Researcher: The surface this nanobody covers is a mostly helical patch, part hydrophobic and part charged, on a bacterial HTH dtxR-type domain-containing protein.

The target sequence is: MPQKKQRSALGSSATVEDYLERILELINVKGYARVVDIAAALKISQASVTNMVQRLDGEGLLKYEKYRGLVLTTAGETLAMSACETVTR

The starting nanobody is: QVKLQQSGGGLVQPGGSLRLSCAASESIRLFIAMGWYRQAPGNQRELVATILAGDRIEYADSVKGRFTISRDNAKNTVYLQMNNLEPGDTAVYYCNLRRLNGDGTSSDYWGQGTQVTVSS

This is the structural model for those sequences.
């Protein structure tokens, strides 16, 4: 069943916390995050990243800046920083 | 599934105070919104107070200056301090949590409701 919307094996192991942490790190280094960079950092498909980004955008946690990529909203930054605090494993 | 356990309601005289508590069975650190709604007989459920992601707080106009929402992440609990209560505050109060799931979807959870009655 080669459907991209079905359980991507790599995407099922990346939590929303993993996404938020990596997105924040990319923004701190580059000023923005792109789908291709997030996918590379998490070692998952770009389709999985796009799906997660769409969900986070729908919740107001990130947005697109034309010609740059993704940035976090104030709400998204707060949750990403909280995720970094809880990820100290 | 996250469970929300409410406490702290009851009967109070006008001008009195009550504190509502809502304890979540899981961490509330990654919540999109957590707060309080109320519903009086014959009315629709209305927002009373909410803490949004980013720590922004919103209050219904009718409770501003009298009610204060707060949270304690260590106890996974949100509170509503209600001061200078009026008969118009009589309602069932519901705790609500909108939470990000690990897969990026979101879920809404509701507490069981607690009656607040303000009468002389």
């Amino acid at each position: 069943m080669p459907q991209k919307k079905q359980r991507s094996a790599l995407g099922s192991s990346a939590t929303v916390e993993d996404y938020l942490e990596r997105i924040l790190e990319l923004i701190n280094v580059k000023g923005y995050a792109r789908v291709v960079d997030i996918a590379a950092a998490l070692k998952i498909s770009q389709a999985s990243v796009t799906n997660m980004v769409q969900r986070l955008d729908g919740e107001g946690l990130l947005k697109y800046e034309k010609y740059r990529g993704l940035v976090l909203t104030t709400a998204g930054e707060t949750l990403a920083m909280s995720a970094c605090e809880t990820v100290t494993r | 599934q996250v469970k929300l356990q409410q406490s702290g309601g009851g009967l109070v005289q006008p001008g009195g105070s009550l504190r509502l508590s809502c304890a979540a069975s899981e961490s509330i650190r990654l919540f999109i919104a957590m707060g309080w709604y109320r519903q009086a007989p014959g009315n629709q459920r209305e927002l009373v107070a909410t803490i949004l992601a980013g720590d922004r707080i919103e209050y219904a106009d009718s409770v501003k200056g009298r009610f204060t929402i707060s949270r304690d992440n260590a106890k996974n609990t949100v509170y509503l301090q209600m001061n200078n209560l009026e008969p118009g505050d009589t309602a069932v109060y519901y705790c609500n949590l909108r939470r990000l799931n690990g897969d990026g979807t979101s879920s809404d959870y509701w507490g069981q409701g607690t009656q607040v009655t303000v009468s002389s």

Modeller: All structures and outcomes here are computed, and none is measured. Numbering runs sequentially along each chain, without an antibody scheme. Initially, the binder's CDR1 touches target Glu17, Glu59, Leu79 and Thr86, its CDR2 meets Ala75 and Leu79, and its CDR3 spans Val16, Arg55, Leu56, Glu59 and Leu61.

Researcher: Every mutation is in the binder. What does Ala53Val/Gly54Ala do in CDR2?

Modeller: The modelled interface deteriorates. Val53 keeps alanine's contacts with target Ala75 and Leu79 and adds Thr78, while position 54 loses a faint touch on Ala75. Extra bulk may fit poorly against this helix, but neither mutation is isolated.

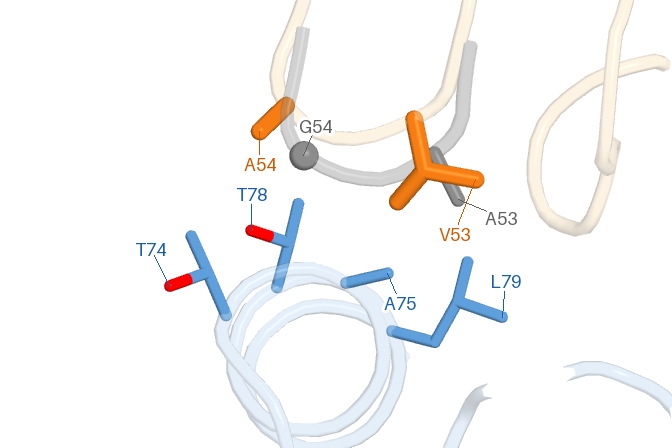
Ala53Val/Gly54Ala beside Thr74, Ala75, Thr78 and Leu79, with old side chains gray, new ones orange and target residues blue. Here and below, any dashes link polar atoms that lie close in one sampled model; the discussion ignores those that don't recur across predictions.

Researcher: And Arg29Lys, in CDR1?

Modeller: It is predicted to improve binding, and becomes the running best. Arginine rests against target Thr86, whereas lysine packs against Ser82 and hydrogen-bonds to its backbone, perhaps because its compact amine fits there more easily. Binder Ile32 also gains target Leu61, while binder Leu100 loses Leu56.

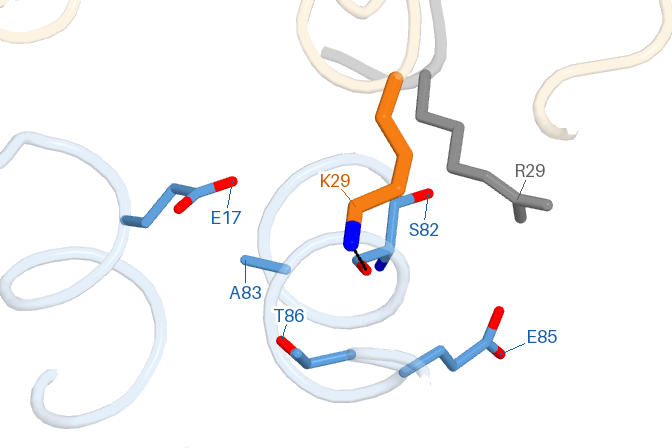
Arg29Lys near target Glu17, Ser82 and Thr86.

Researcher: What about Lys29Thr/Phe31Trp, both in CDR1?

Modeller: The calculation strongly disfavors the pair and finds no reliable pose. Previously Lys29 bonded to target Ser82 and Phe31 lay against Leu79. Threonine may lack the reach, but this trial cannot separate the mutations.

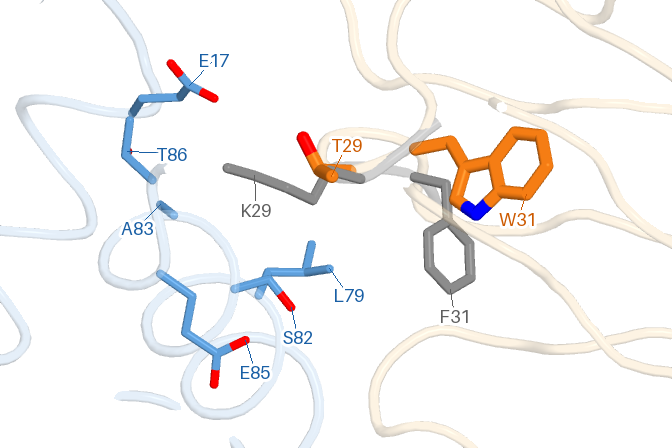
Lys29Thr/Phe31Trp laid onto the earlier pose, near target Leu79 and Ser82.

Researcher: How does Gly102Trp fare in CDR3?

Modeller: It is predicted to bind more weakly, although the backbone-to-backbone hydrogen bond with target Val16 survives. Binder Lys29 trades its Ser82 bond for bonds to target Glu17 and Thr86, and Leu100 regains Leu56 as Ile32 loses Leu61. These exchanges don't clearly explain the decline.

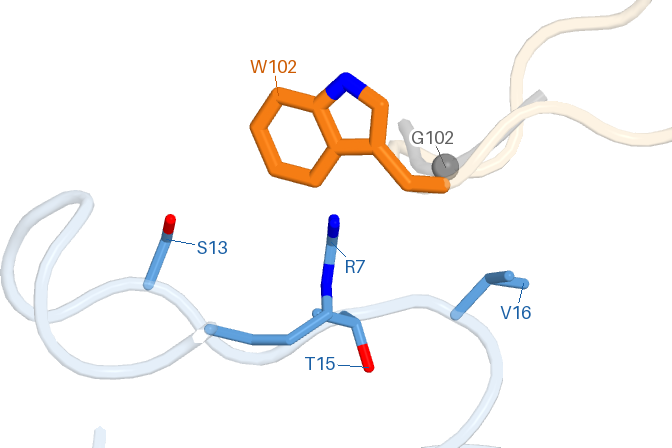
Gly102Trp beside target Thr15 and Val16.

Researcher: Nearby in that loop, what of Thr105Asp?

Modeller: The modelled interface deteriorates sharply, leaving no dependable pose. Threonine only grazes target Arg55 and Glu59. A negative charge might suit the arginine, but could repel the glutamate or disturb the loop.

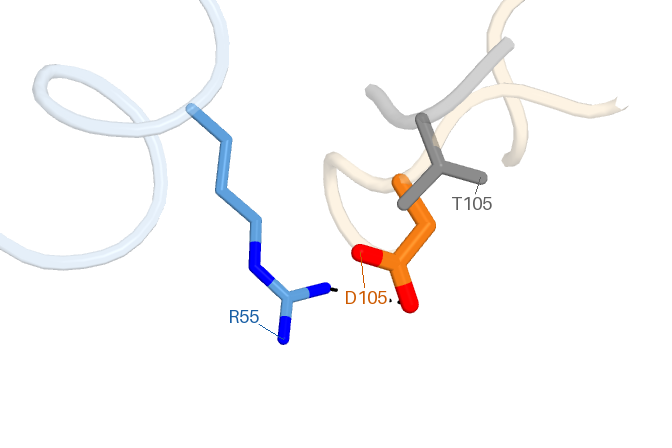
Thr105Asp near target Arg55.

Researcher: And Gly54Asn/Gly104His, across CDR2 and CDR3?

Modeller: This is predicted to impair binding severely, and the pose becomes uncertain. Gly54 skims the target helix around Thr78, and Gly104 lies close to Val16, Met52, Arg55, Leu56 and Glu59. Either spot could lack room for a side chain.

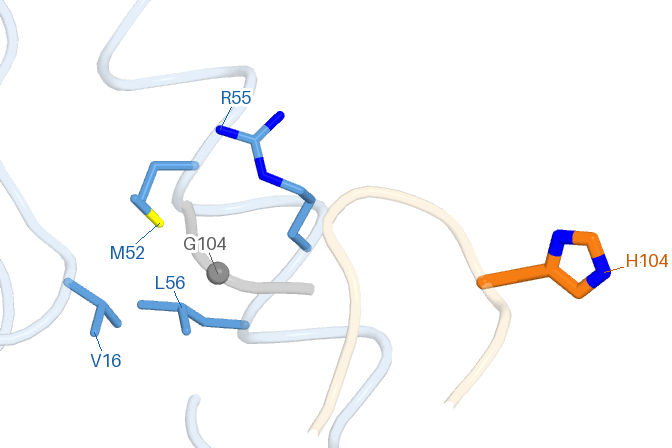
Gly104His laid onto the earlier pose, among target Val16, Met52, Arg55 and Leu56.

Researcher: What happens with Lys29Ile?

Modeller: It is predicted to bind far more weakly. Isoleucine still touches target Ser82, but its hydrocarbon side chain cannot donate lysine's hydrogen bond, and the pose shifts. Branching close to the backbone may also be awkward here.

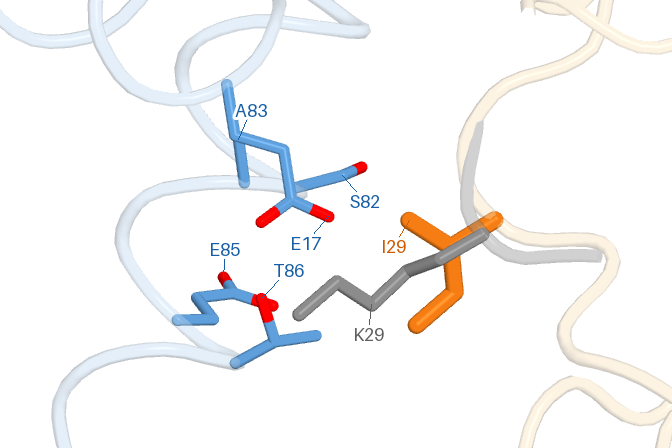
Lys29Ile near target Glu17, Ser82 and Thr86.

Researcher: How about Gly54Ala/Gly104Trp?

Modeller: The pair is heavily disfavored by the calculation, which cannot place the binder with confidence. Both glycines made only light contact. Tryptophan plausibly crowds the target helix bearing Met52 and Arg55, though the alanine may contribute.

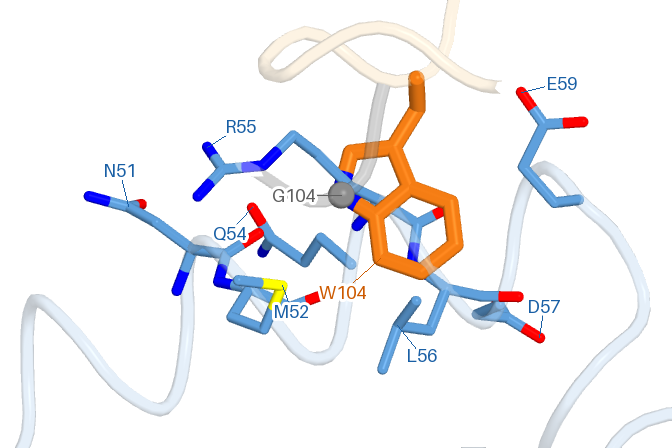
Gly104Trp laid onto the earlier pose, against target Met52, Arg55, Leu56 and Glu59.

Researcher: Back in CDR1, what does Leu30Lys do?

Modeller: The modelled interface deteriorates greatly. Leucine packs against target Glu17 and Leu79, while lysine forms a salt bridge with Glu17 but gives up Leu79. Binder Lys29 also loses its Ser82 bond. The charge pair apparently cannot replace the hydrophobic contact.

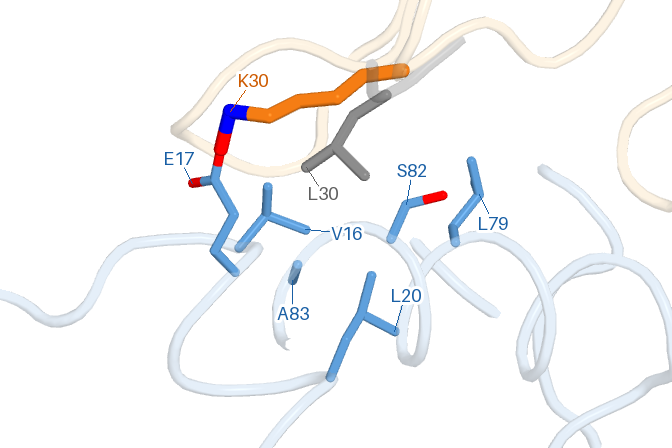
Leu30Lys near target Glu17 and Leu79.

Researcher: And Phe31Trp/Ser106Gly, in CDR1 and CDR3?

Modeller: This variant is predicted to bind more tightly and takes over as the running best. Trp31 only brushes target Leu79, where phenylalanine packed, and Gly106 replaces serine's hydrogen bond to Glu59 with one from the backbone. Binder Lys29 swaps its Ser82 bond for a Glu17 salt bridge, Ala53 gains Thr78, and Leu100 regains Leu56 while Ile32 loses Leu61. Neither mutation earns sole credit, but Trp31 is evidently tolerated here, casting suspicion on the earlier Thr29.

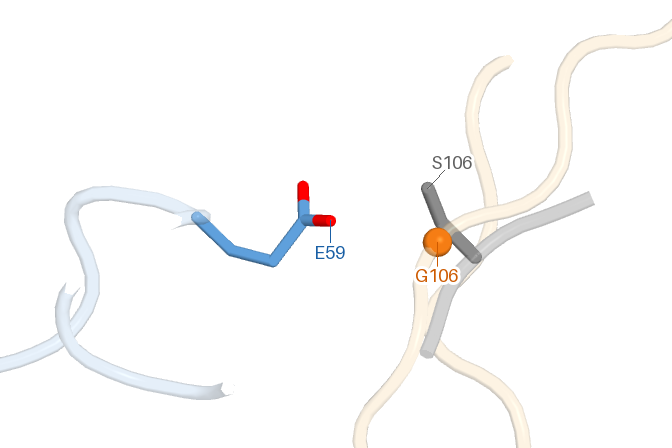
Ser106Gly beside target Glu59.

Researcher: From there, what about Gly54Leu/Gly104Arg?

Modeller: Binding is predicted to be much weaker, with no trustworthy pose. In the running best, Gly54's backbone hydrogen-bonds to target Thr78, and Gly104 still sits near Met52 and Arg55. Large side chains could obstruct either approach.

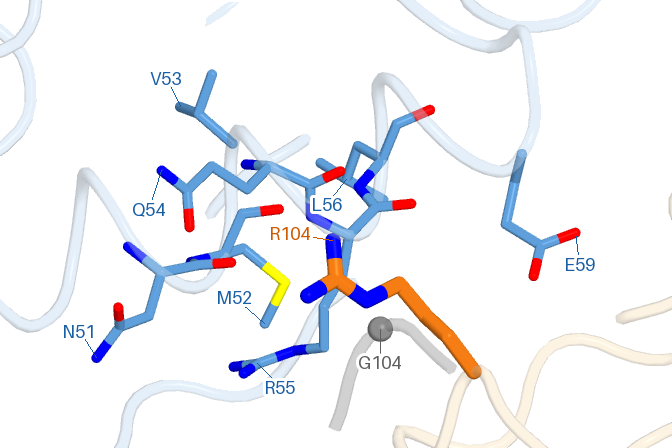
Gly104Arg laid onto the earlier pose, by target Met52, Arg55, Leu56 and Glu59.

Researcher: What does Gly104Asn do alone?

Modeller: It is predicted to impair binding severely, again without a settled pose. Even a modest side chain is enough, suggesting that glycine's light contacts reflect a tight space, or that the loop needs its flexibility. That could account for the earlier pairs involving position 104.

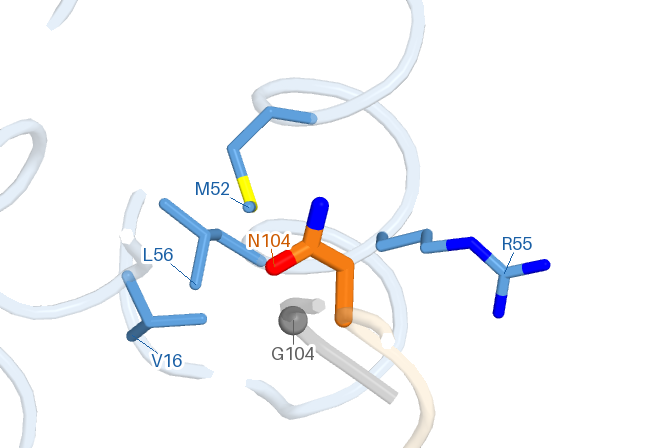
Gly104Asn among target Val16, Met52, Arg55 and Leu56.

Researcher: What about Arg99Lys/Ser107Glu, also in CDR3?

Modeller: The modelled interface improves, so both are carried into the running best. Neither position touches the target consistently, before or after, and binder Ala53 loses its contact with target Thr78. The contacts don't explain the gain, and an effect on loop shape is only a guess.

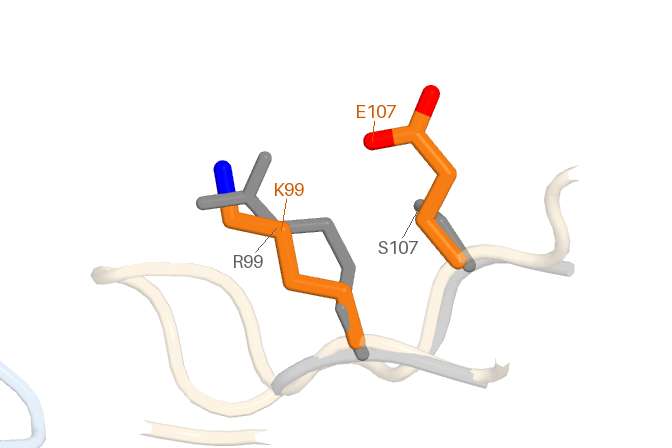
Arg99Lys/Ser107Glu, with no target residue close enough to draw.

Researcher: How does Leu30Arg compare?

Modeller: It is disfavored by the calculation. Arginine forms a salt bridge with target Glu17 and reaches Val16, but, like lysine, abandons Leu79. Both results suggest that leucine's nonpolar packing matters more than an added charge pair.

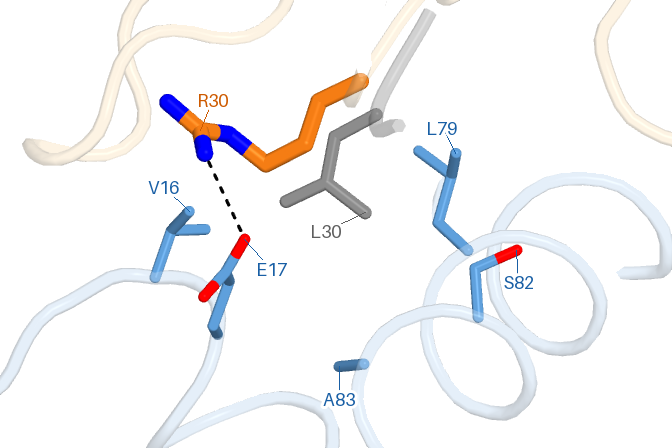
Leu30Arg near target Val16, Glu17 and Leu79.

Researcher: And Asp103Gln/Gly106His in CDR3?

Modeller: The modelled interface deteriorates drastically, and no convincing pose remains. Asp103 and Gly106 hydrogen-bond through their backbones to target Arg55 and Glu59, respectively. Larger side chains may distort that arrangement, though which one matters is unresolved.

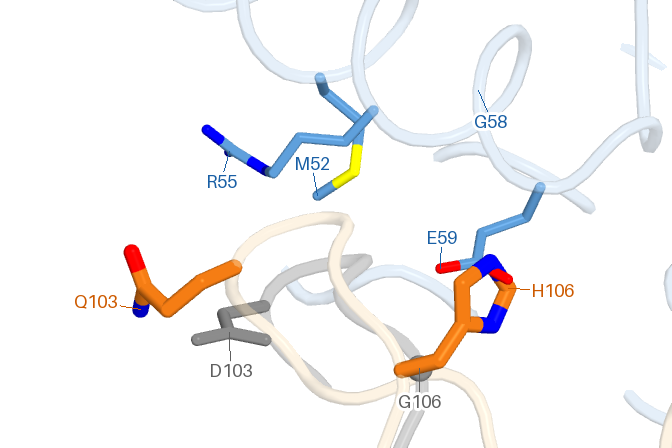
Asp103Gln/Gly106His laid onto the earlier pose, near target Arg55 and Glu59.

Researcher: What does Lys29Gly do?

Modeller: It is predicted to impair binding. Lysine by now pairs with target Glu17, hydrogen-bonds to Thr86 and packs against Ser82, Ala83 and Thr86. Glycine makes no lasting contact, which probably explains the loss.

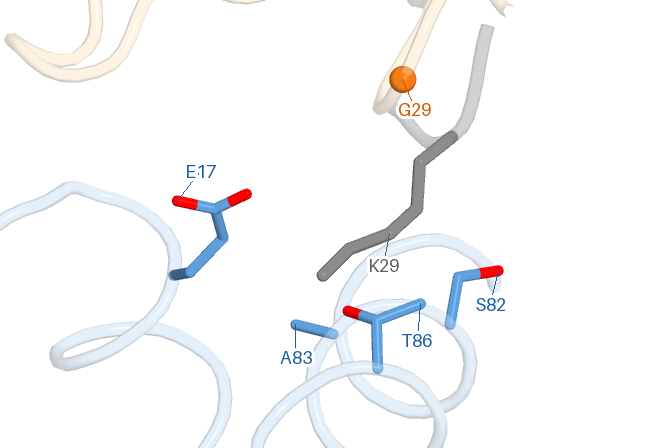
Lys29Gly near target Glu17, Ser82, Ala83 and Thr86.

Researcher: And Asn101Arg/Asp103Tyr, in CDR3?

Modeller: The calculation strongly disfavors them and offers no credible pose. Asn101 only grazed target Val16, while Asp103 supplied the backbone bond to Arg55. Added bulk or the more positive charge could unsettle the loop, but the mutations cannot be judged separately.

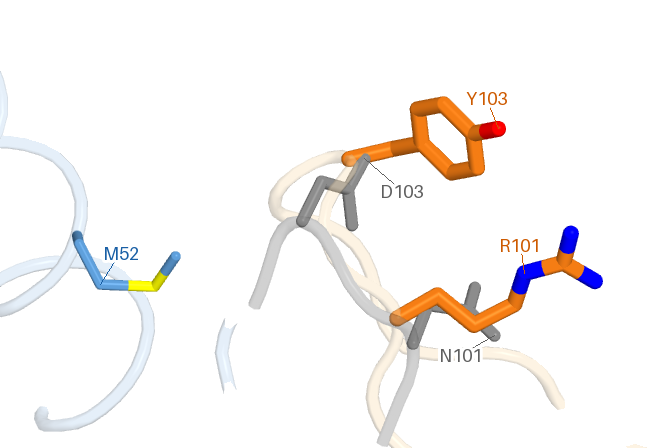
Asn101Arg/Asp103Tyr laid onto the earlier pose, near target Met52.

Researcher: Which design comes out best overall?

Modeller: The one carrying Arg29Lys/Phe31Trp/Arg99Lys/Ser106Gly/Ser107Glu. It is predicted to bind far more tightly than the start, with a confidently modelled interface.

Its sequence is: QVKLQQSGGGLVQPGGSLRLSCAASESIKLWIAMGWYRQAPGNQRELVATILAGDRIEYADSVKGRFTISRDNAKNTVYLQMNNLEPGDTAVYYCNLRKLNGDGTGEDYWGQGTQVTVSS

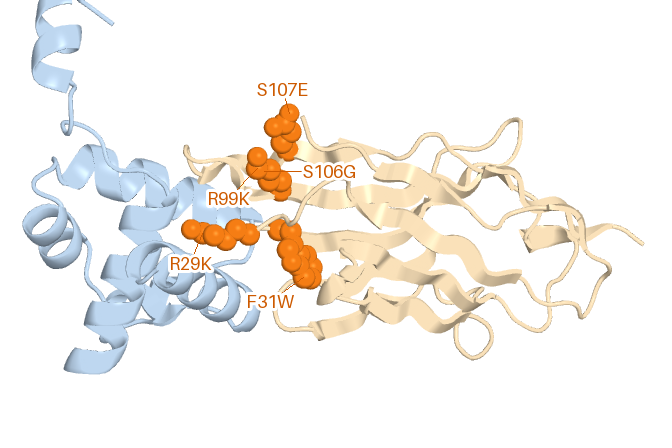
The whole final complex, with the target pale blue, the binder pale orange and side chains that differ from the start as orange spheres.

Researcher: What does this target want from a binder?

Modeller: The predictions favor lysine at binder position 29, reaching target Glu17 and Thr86, and leucine at 30, covering Leu79. In CDR2 they favor the small Ala53 and Gly54 against the helix bearing Ala75 and Thr78. Though never varied, binder Leu100 provides hydrophobic packing on target Val16, Leu56, Leu61 and Leu79, while binder Arg98 pairs with target Glu59 and Ile32 packs against it.

Much of CDR3's modelled grip comes from its backbone, with Gly102, Asp103 and Gly106 bonding to target Val16, Arg55 and Glu59, respectively. The predictions favor keeping that loop compact, especially Gly104. They argue against isoleucine or glycine at binder position 29, positive charge at 30, tryptophan at 102, aspartate at 105 and, on the evidence of every replacement tried, a side chain at 104.